Engineer: Which surface of the target does the binder cover?

Analyst: A mostly helical face of Killer protein from Pseudomonadota, where a nonpolar patch lies among charged and polar side chains. The binder, an 85-residue minibinder, lays its strands across that face. All structures and outcomes here are predicted from models of the pair, not measured.

Engineer: The target sequence is: MIKSFRHKGLKRFYATGSTAGIQPDHAGKLRMQLAALDTASSVEDMDIPGFRLDPLKGKDKGRWSIRVNGNWRMTFEFRDGNAYILDYEDYH

The starting binder is: MKIEKQSKNFYLITINDDTIKTIKDAVKAAIEFVKKTFGIKRKEIRVRRAQLFIDDGKGTFEVILQLPKGRRLLVVINVPPENIQ

Here is the predicted structure of the unmutated complex.
């Protein structure tokens, strides 16, 4: 289950459906990714065609990344069936 | 009807006829899929969330079901948007 967010616009989108704090053309993908993350029992359940699940390195070790569109990523920690500190980032 | 397993807890269903027009239809279809696929009885299935989205010329129903032993299942049902009421 999703437990916490770093990104306020993504949190608002998850809670209300408002696209005011995200890129509106990402809404379809983000909805599917958030729904999948909310139903995942382990991080390997996020290894879904087109998501490009990837562990992060360095200062972000312990976090995971999935691709939203282009350079945009959703990042999170995952432990004990729960997702924490969700972020939504442009990876230039 | 095309059914694509995305992960253990996520199934994508594409329906090109007009049998799915409402959220209620999508929920019923998701439940019937679970009963048939996993042998889980209707009384053991709870609907946690069901939503409709219409983007990019597609109708998409997202249904999250609560199953036994704490399992949550995402069933995404894609339909022609012209069928949605």
């Amino acid at each position: 289950m999703i437990k916490s967010f770093r990104h306020k616009g993504l949190k608002r989108f998850y809670a209300t459906g408002s696209t005011a704090g995200i890129q509106p053309d990402h809404a379809g993908k983000l909805r599917m990714q958030l729904a999948a993350l909310d139903t995942a029992s382990s991080v390997e359940d996020m290894d879904i065609p087109g998501f490009r699940l990837d562990p992060l390195k360095g200062k972000d070790k312990g976090r995971w990344s999935i691709r939203v569109n282009g350079n945009w990523r959703m990042t999170f920690e995952f432990r004990d069936g729960n997702a924490y500190i969700l972020d939504y980032e442009d990876y230039h | 009807m095309k059914i694509e397993k995305q992960s253990k807890n996520f199934y994508l269903i594409t329906i090109n006829d007009d049998t799915i027009k409402t959220i209620k239809d999508a929920v019923k279809a998701a439940i019937e899929f679970v009963k048939k696929t996993f042998g889980i009885k209707r009384k053991e299935i709870r609907v946690r969330r069901a939503q409709l989205f219409i983007d990019d010329g597609k109708g998409t129903f997202e249904v999250i079901l609560q199953l036994p032993k704490g399992r949550r299942l995402l069933v995404v049902i894609n339909v022609p948007p012209e069928n949605i009421q």

How do they meet?

Analyst: I mark target residues as such; all others are the binder's. F10 rests against target M32 and I48, and L74 against target A35, A36 and T39. R49 forms a salt bridge with target D38, and D55 with target R31, which F53 and E62 also touch. N9 and R72 hydrogen-bond to the target backbone.

Engineer: Each variant is compared with the parent, the best design so far. What does Q51V/V76T do?

Analyst: It is computed to be strongly unfavorable. On strand 3, Q51 has no stable contact, and valine only grazes target T16 and G17. On strand 5, threonine gives up V76's faint contact with target M32. The binder shifts and R72 loses its bond to the backbone of target D38, so the cost may lie partly away from the changed sites.

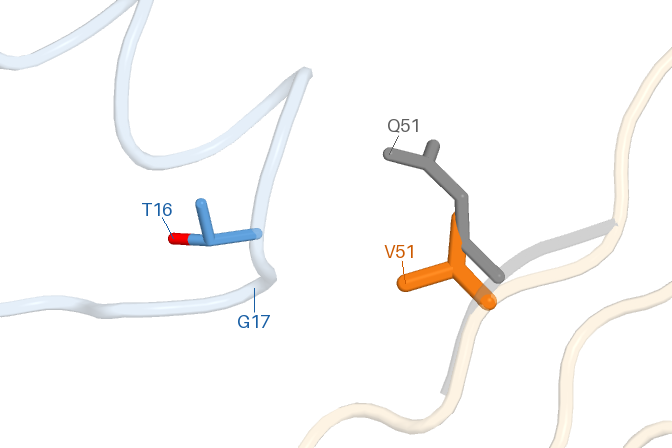
Q51V near target T16 and G17, with the old binder overlaid on the new pose, the old side chain gray, the new one orange and target residues blue. In every panel, a dashed line is a polar contact in that particular model; some don't hold up in repeat predictions, and the text doesn't count them.

Engineer: What about I23P/Q66K?

Analyst: That pair is computed to be unfavorable. Position 23 has no lasting target contact either way, though proline could strain helix 1. K66, on strand 4, just reaches target T39. The pose moves, separating F10 from target M32 and I64 from target T39.

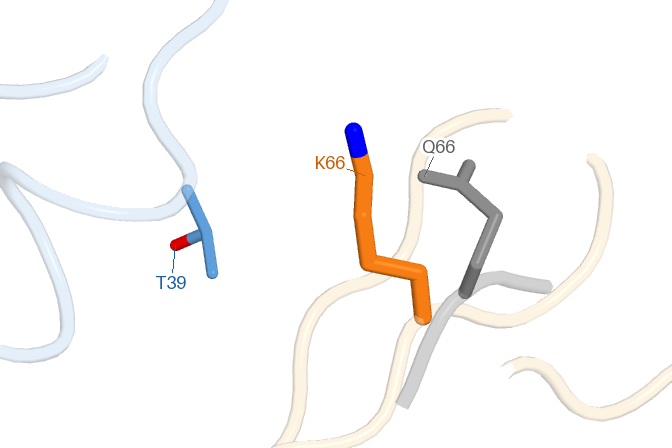
Q66K beside target T39, with the old binder overlaid on the new pose.

Engineer: And D55E/E62R, on strands 3 and 4?

Analyst: The computed effect is strongly unfavorable. E55 keeps the salt bridge to target R31, while R62 bonds to that residue's backbone and touches target A35. However, R49 loses its bridge to target D38. A positive side chain beside the target's arginine may also be a poor match.

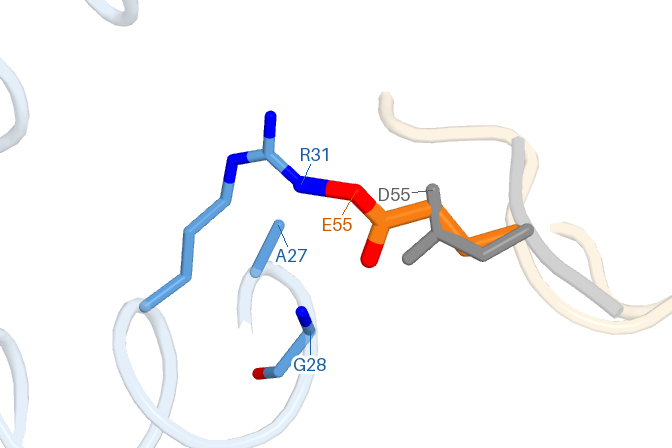
D55E with target A27, G28 and R31.

Engineer: How does K8Q/F53D fare?

Analyst: It is computed to be about neutral, and the parent stays. Loop position 8 remains at the fringe, near target D45. On strand 3, aspartate replaces the ring's contact with target R31 by a salt bridge, and N9 gains a hydrogen bond to target S41. Gains and losses may roughly cancel.

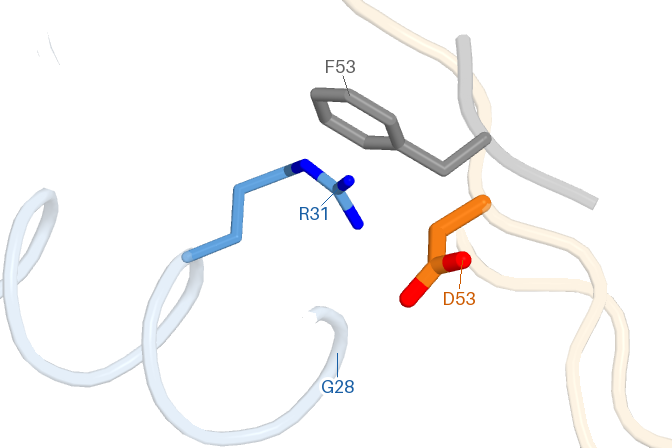
F53D with target G28 and R31.

Engineer: What happens with R49K/E62K?

Analyst: This variant is computed to be strongly unfavorable, with no reliable placement on the target. In the parent, R49 on strand 3 pairs with target D38 and E62 lies against target R31. Lysine shortens the first side chain and reverses the charge of the second, and either could be responsible.

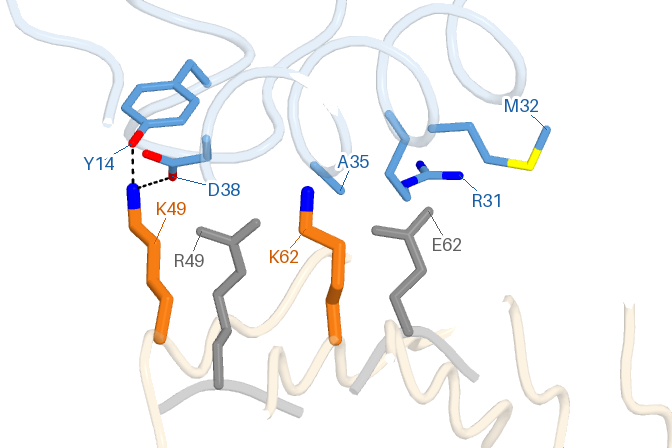
R49K/E62K with target Y14, R31, M32, A35 and D38.

Engineer: And N9D/E62V?

Analyst: It too is computed to be strongly unfavorable, and the pose is too uncertain to show new contacts. The changes put a charge on the loop residue that bonds to the backbone of target T39, and remove an acid beside target R31. Their effects cannot be separated.

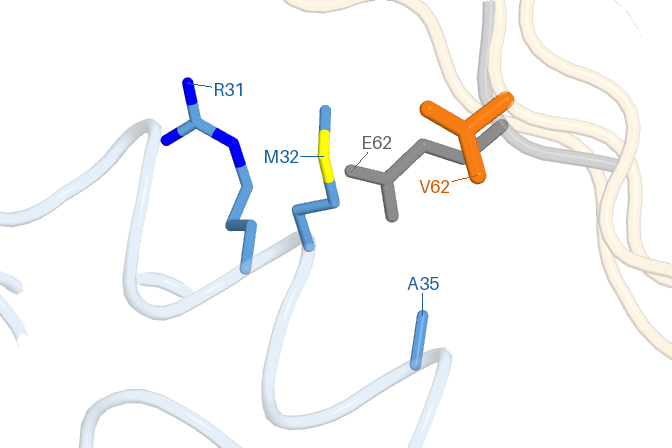
E62V near target R31, M32 and A35, with the variant overlaid on the earlier pose.

Engineer: What comes of F53H/D55R?

Analyst: A strongly unfavorable computed result. Position 53 leaves target R31 for target G17. R55 lies against target T19 and A27, placing a positive charge near target R31 where there was a salt bridge. Repulsion plausibly contributes to the accompanying shift, which takes F10 off target M32.

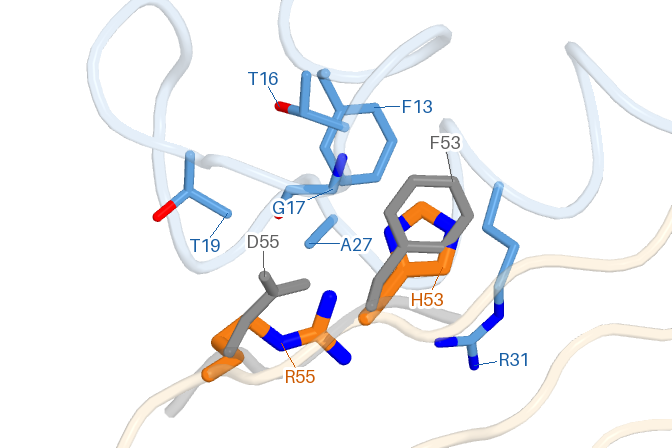
F53H/D55R near target G17, T19, A27 and R31, with the old binder overlaid on the new pose.

Engineer: How about F10I/D55E?

Analyst: It is computed to be unfavorable. On strand 2, isoleucine keeps contact with target I48 but trades target M32 for target A36. E55 retains its salt bridge and adds a bond to the backbone of target G28. These contacts do not clearly explain the decline, though the broad ring may cover the nonpolar patch better.

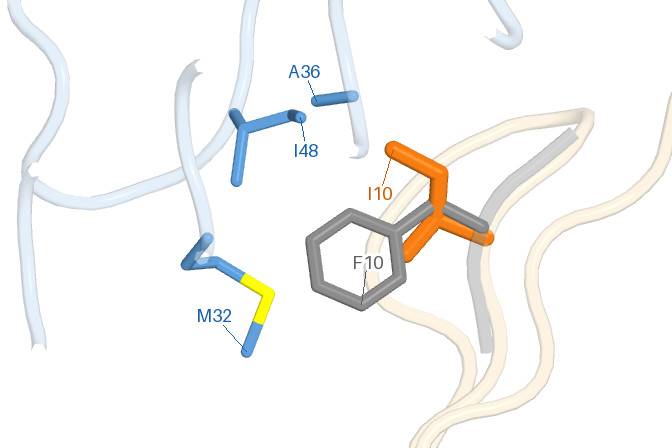
F10I with target M32, A36 and I48.

Engineer: What does N9A/F53D give?

Analyst: The pair is computed to be strongly unfavorable, and no dependable pose emerges. Alanine lacks an amide to bond with the backbone of target T39, and aspartate removes the ring beside target R31. Since F53D is tolerated alongside K8Q, suspicion falls on N9A, although it is not isolated.

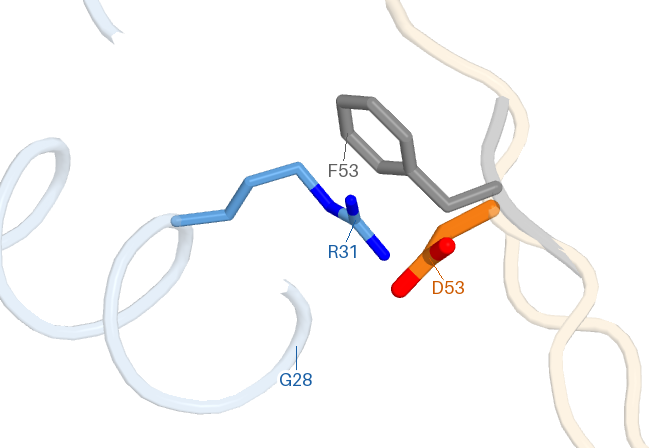
F53D near target G28 and R31, with the variant overlaid on the earlier pose.

Engineer: And S7D/D55E?

Analyst: Its computed effect is strongly unfavorable. Position 7, on strand 1, moves from target D45 to target I48, perhaps because the acids repel. In the shifted pose, E55 bonds to target T19 instead of bridging to target R31, and R72 loses its backbone bond.

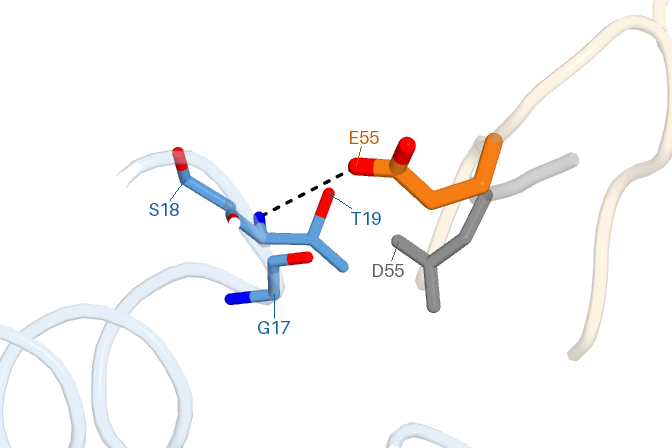
D55E near target G17, S18 and T19, with the old binder overlaid on the new pose.

Engineer: What about L12R/E62D?

Analyst: It is computed to be favorable and becomes the parent. On strand 2, R12 brushes target M32, whereas leucine had no stable contact. D62 forms a salt bridge with target R31, which glutamate only leaned against. The shorter acid may position its charge better, but the changes come together and the whole binder shifts. Q6 now meets target M32, and R48 meets target M1 and T39.

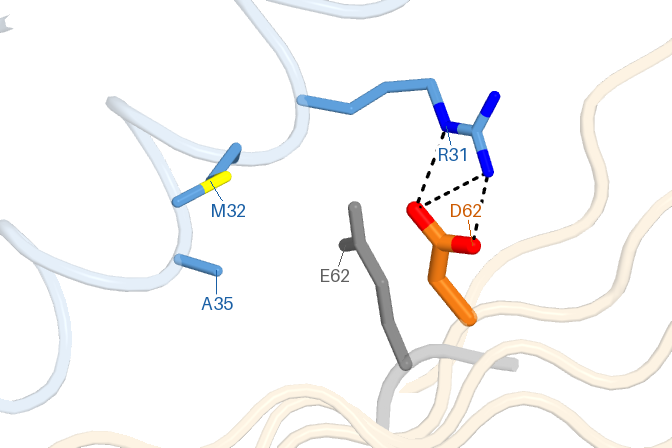
E62D with target R31, M32 and A35.

Engineer: From that parent, what does Q51D/R72N do?

Analyst: It is computed to be strongly unfavorable, leaving the binder without a trustworthy pose. In the new parent, Q51 bonds to the backbone of target Y14 and A15. R72, on strand 5, bonds to target T39 and the backbone of target A36 and D45. The shorter replacements probably cannot span those distances.

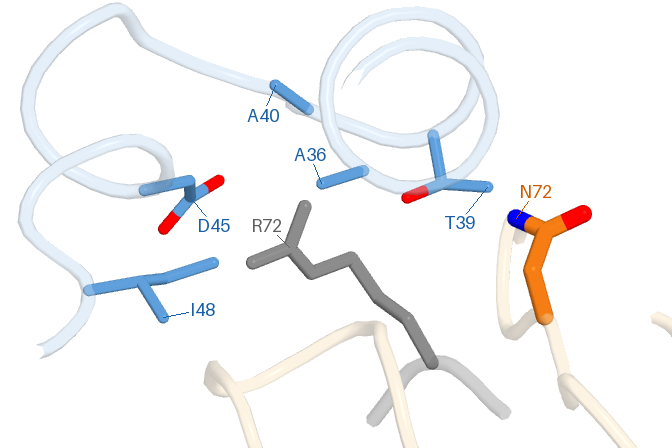
R72N with target A36, T39, A40, D45 and I48.

Engineer: And R12W/D55H?

Analyst: The computed outcome is strongly unfavorable. Both sites turn glancing contacts into closer ones: W12 rests on target M32, and H55 touches target P24 and bonds to its backbone. Elsewhere, R48 leaves target M1 and Q66 loses a bond to the backbone of target T39. The added bulk may disturb the wider fit.

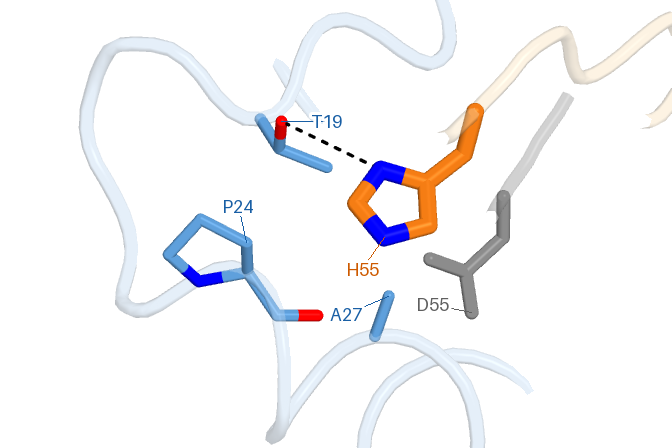
D55H with target T19, P24 and A27.

Engineer: How does Q51Y/R72N compare with the parent?

Analyst: It is computed to be strongly unfavorable, again with no settled placement. The side chains that bond to the backbone around target Y14 and A36 are both replaced. R72N is common to this variant and Q51D/R72N, but so is losing glutamine, so neither takes the blame alone.

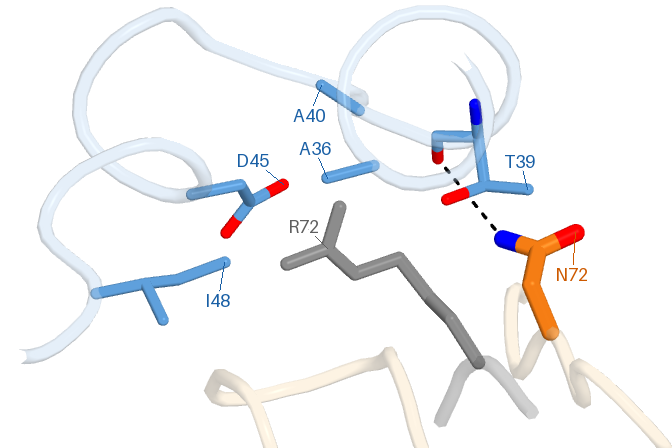
R72N among target A36, T39, A40, D45 and I48.

Engineer: What happens with N9H/Q51I?

Analyst: That variant is computed to be unfavorable. N9 hydrogen-bonds to target D45 in this parent, while histidine finds no steady partner. Isoleucine sits against target A15 and T16, but its side chain cannot make glutamine's backbone bonds. Nonpolar contact apparently does not repay the lost polar ones.

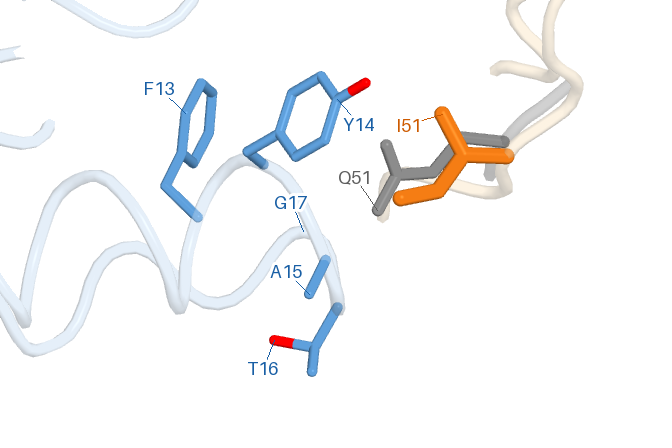
Q51I with target F13, Y14, A15, T16 and G17.

Engineer: And Q6K/I64V?

Analyst: This pair is computed to be favorable and is carried forward in the parent. K6, on strand 1, touches target M32 as glutamine did, and the smaller V64, on strand 4, stays against target A35. Q51 gains contact with target T16. The sheet may seat more comfortably, but such similar contacts leave the cause unclear.

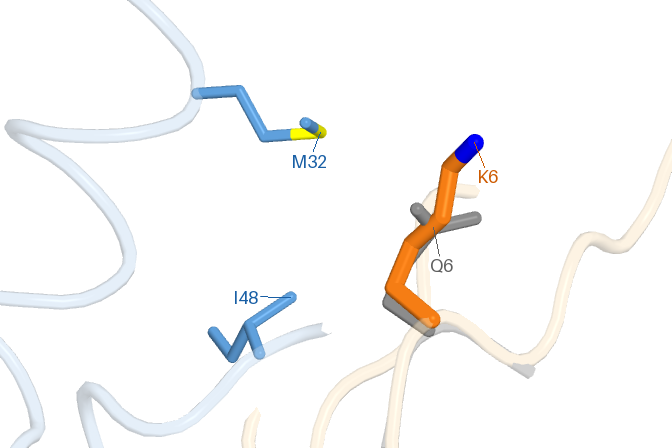
Q6K with target M32 and I48.

Engineer: What does T37Y/D55L do?

Analyst: It is computed to be essentially neutral, so the parent is kept. Position 37, in helix 1, makes no lasting target contact with either residue. D55 by now only skims target P24 and A27, and leucine is similarly peripheral. With D62 pairing with target R31, the acid at 55 seems dispensable.

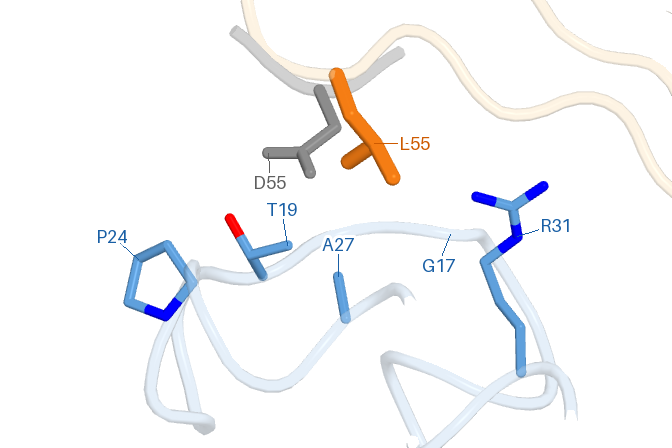
D55L with target G17, T19, P24, A27 and R31.

Engineer: How about F53E/L65M?

Analyst: The computed effect is strongly unfavorable. Position 65, on strand 4, only grazes target T39 before and after. F53 lies against target F13, G17 and R31; glutamate gains a salt bridge to that arginine but loses the glycine contact. Q51 also loses its bond to target A15 and its contact with target T16. An acid at 53 was tolerated in the starting design with K8Q, so the ring may matter more in this pose.

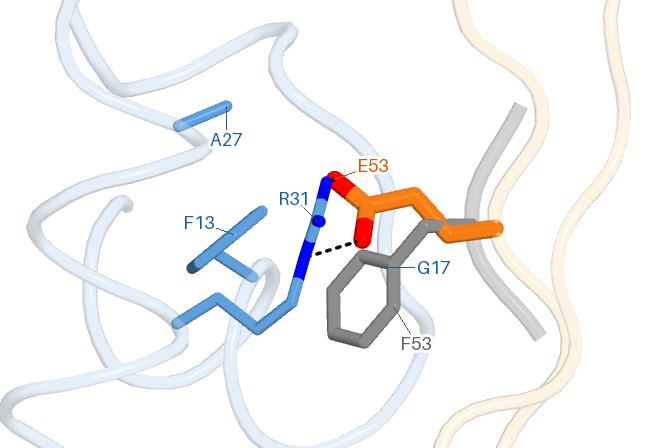
F53E with target F13, G17, A27 and R31.

Engineer: Which design is best overall?

Analyst: The one carrying Q6K/L12R/E62D/I64V, computed to be far more favorable than the start, with a confidently modelled interface. Its sequence is: MKIEKKSKNFYRITINDDTIKTIKDAVKAAIEFVKKTFGIKRKEIRVRRAQLFIDDGKGTFDVVLQLPKGRRLLVVINVPPENIQ

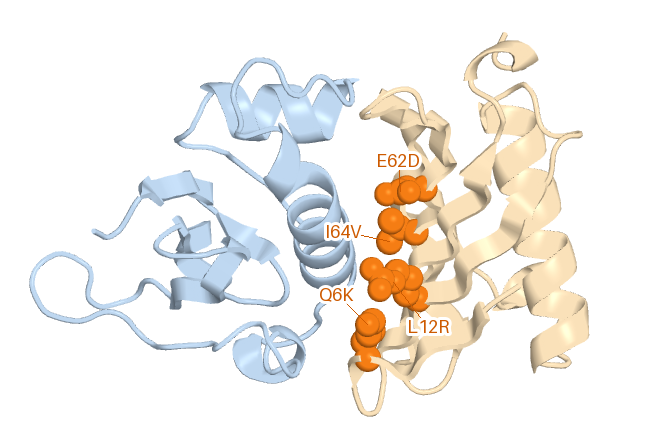
The whole final complex, with the target pale blue, the binder pale orange and side chains that differ from the start as orange spheres.

Engineer: What does this target want from a binder?

Analyst: The predictions favor a nonpolar center with well-placed polar groups around it, although paired changes make individual preferences inferences. F10 and L74 cover target M32 and A35, a small hydrophobic residue at 64 meets target A35, and the long side chains of K6 and R12 lie against target M32. Target R31 is best served by a short acid at 62, a hydrogen bond from T60 and an aromatic ring at 53. Around these, the models favor arginine at 49 for target D38, asparagine at 9 for target D45, and glutamine at 51 and arginine at 72 to reach the target backbone.

They disfavor positive charge at 55 or 62 near target R31, and replacing the hydrogen-bonding side chains at 9, 51 and 72. Every variant with glutamate at 55 also fares worse. A new local contact is not enough in these predictions when established contacts elsewhere are lost along with it.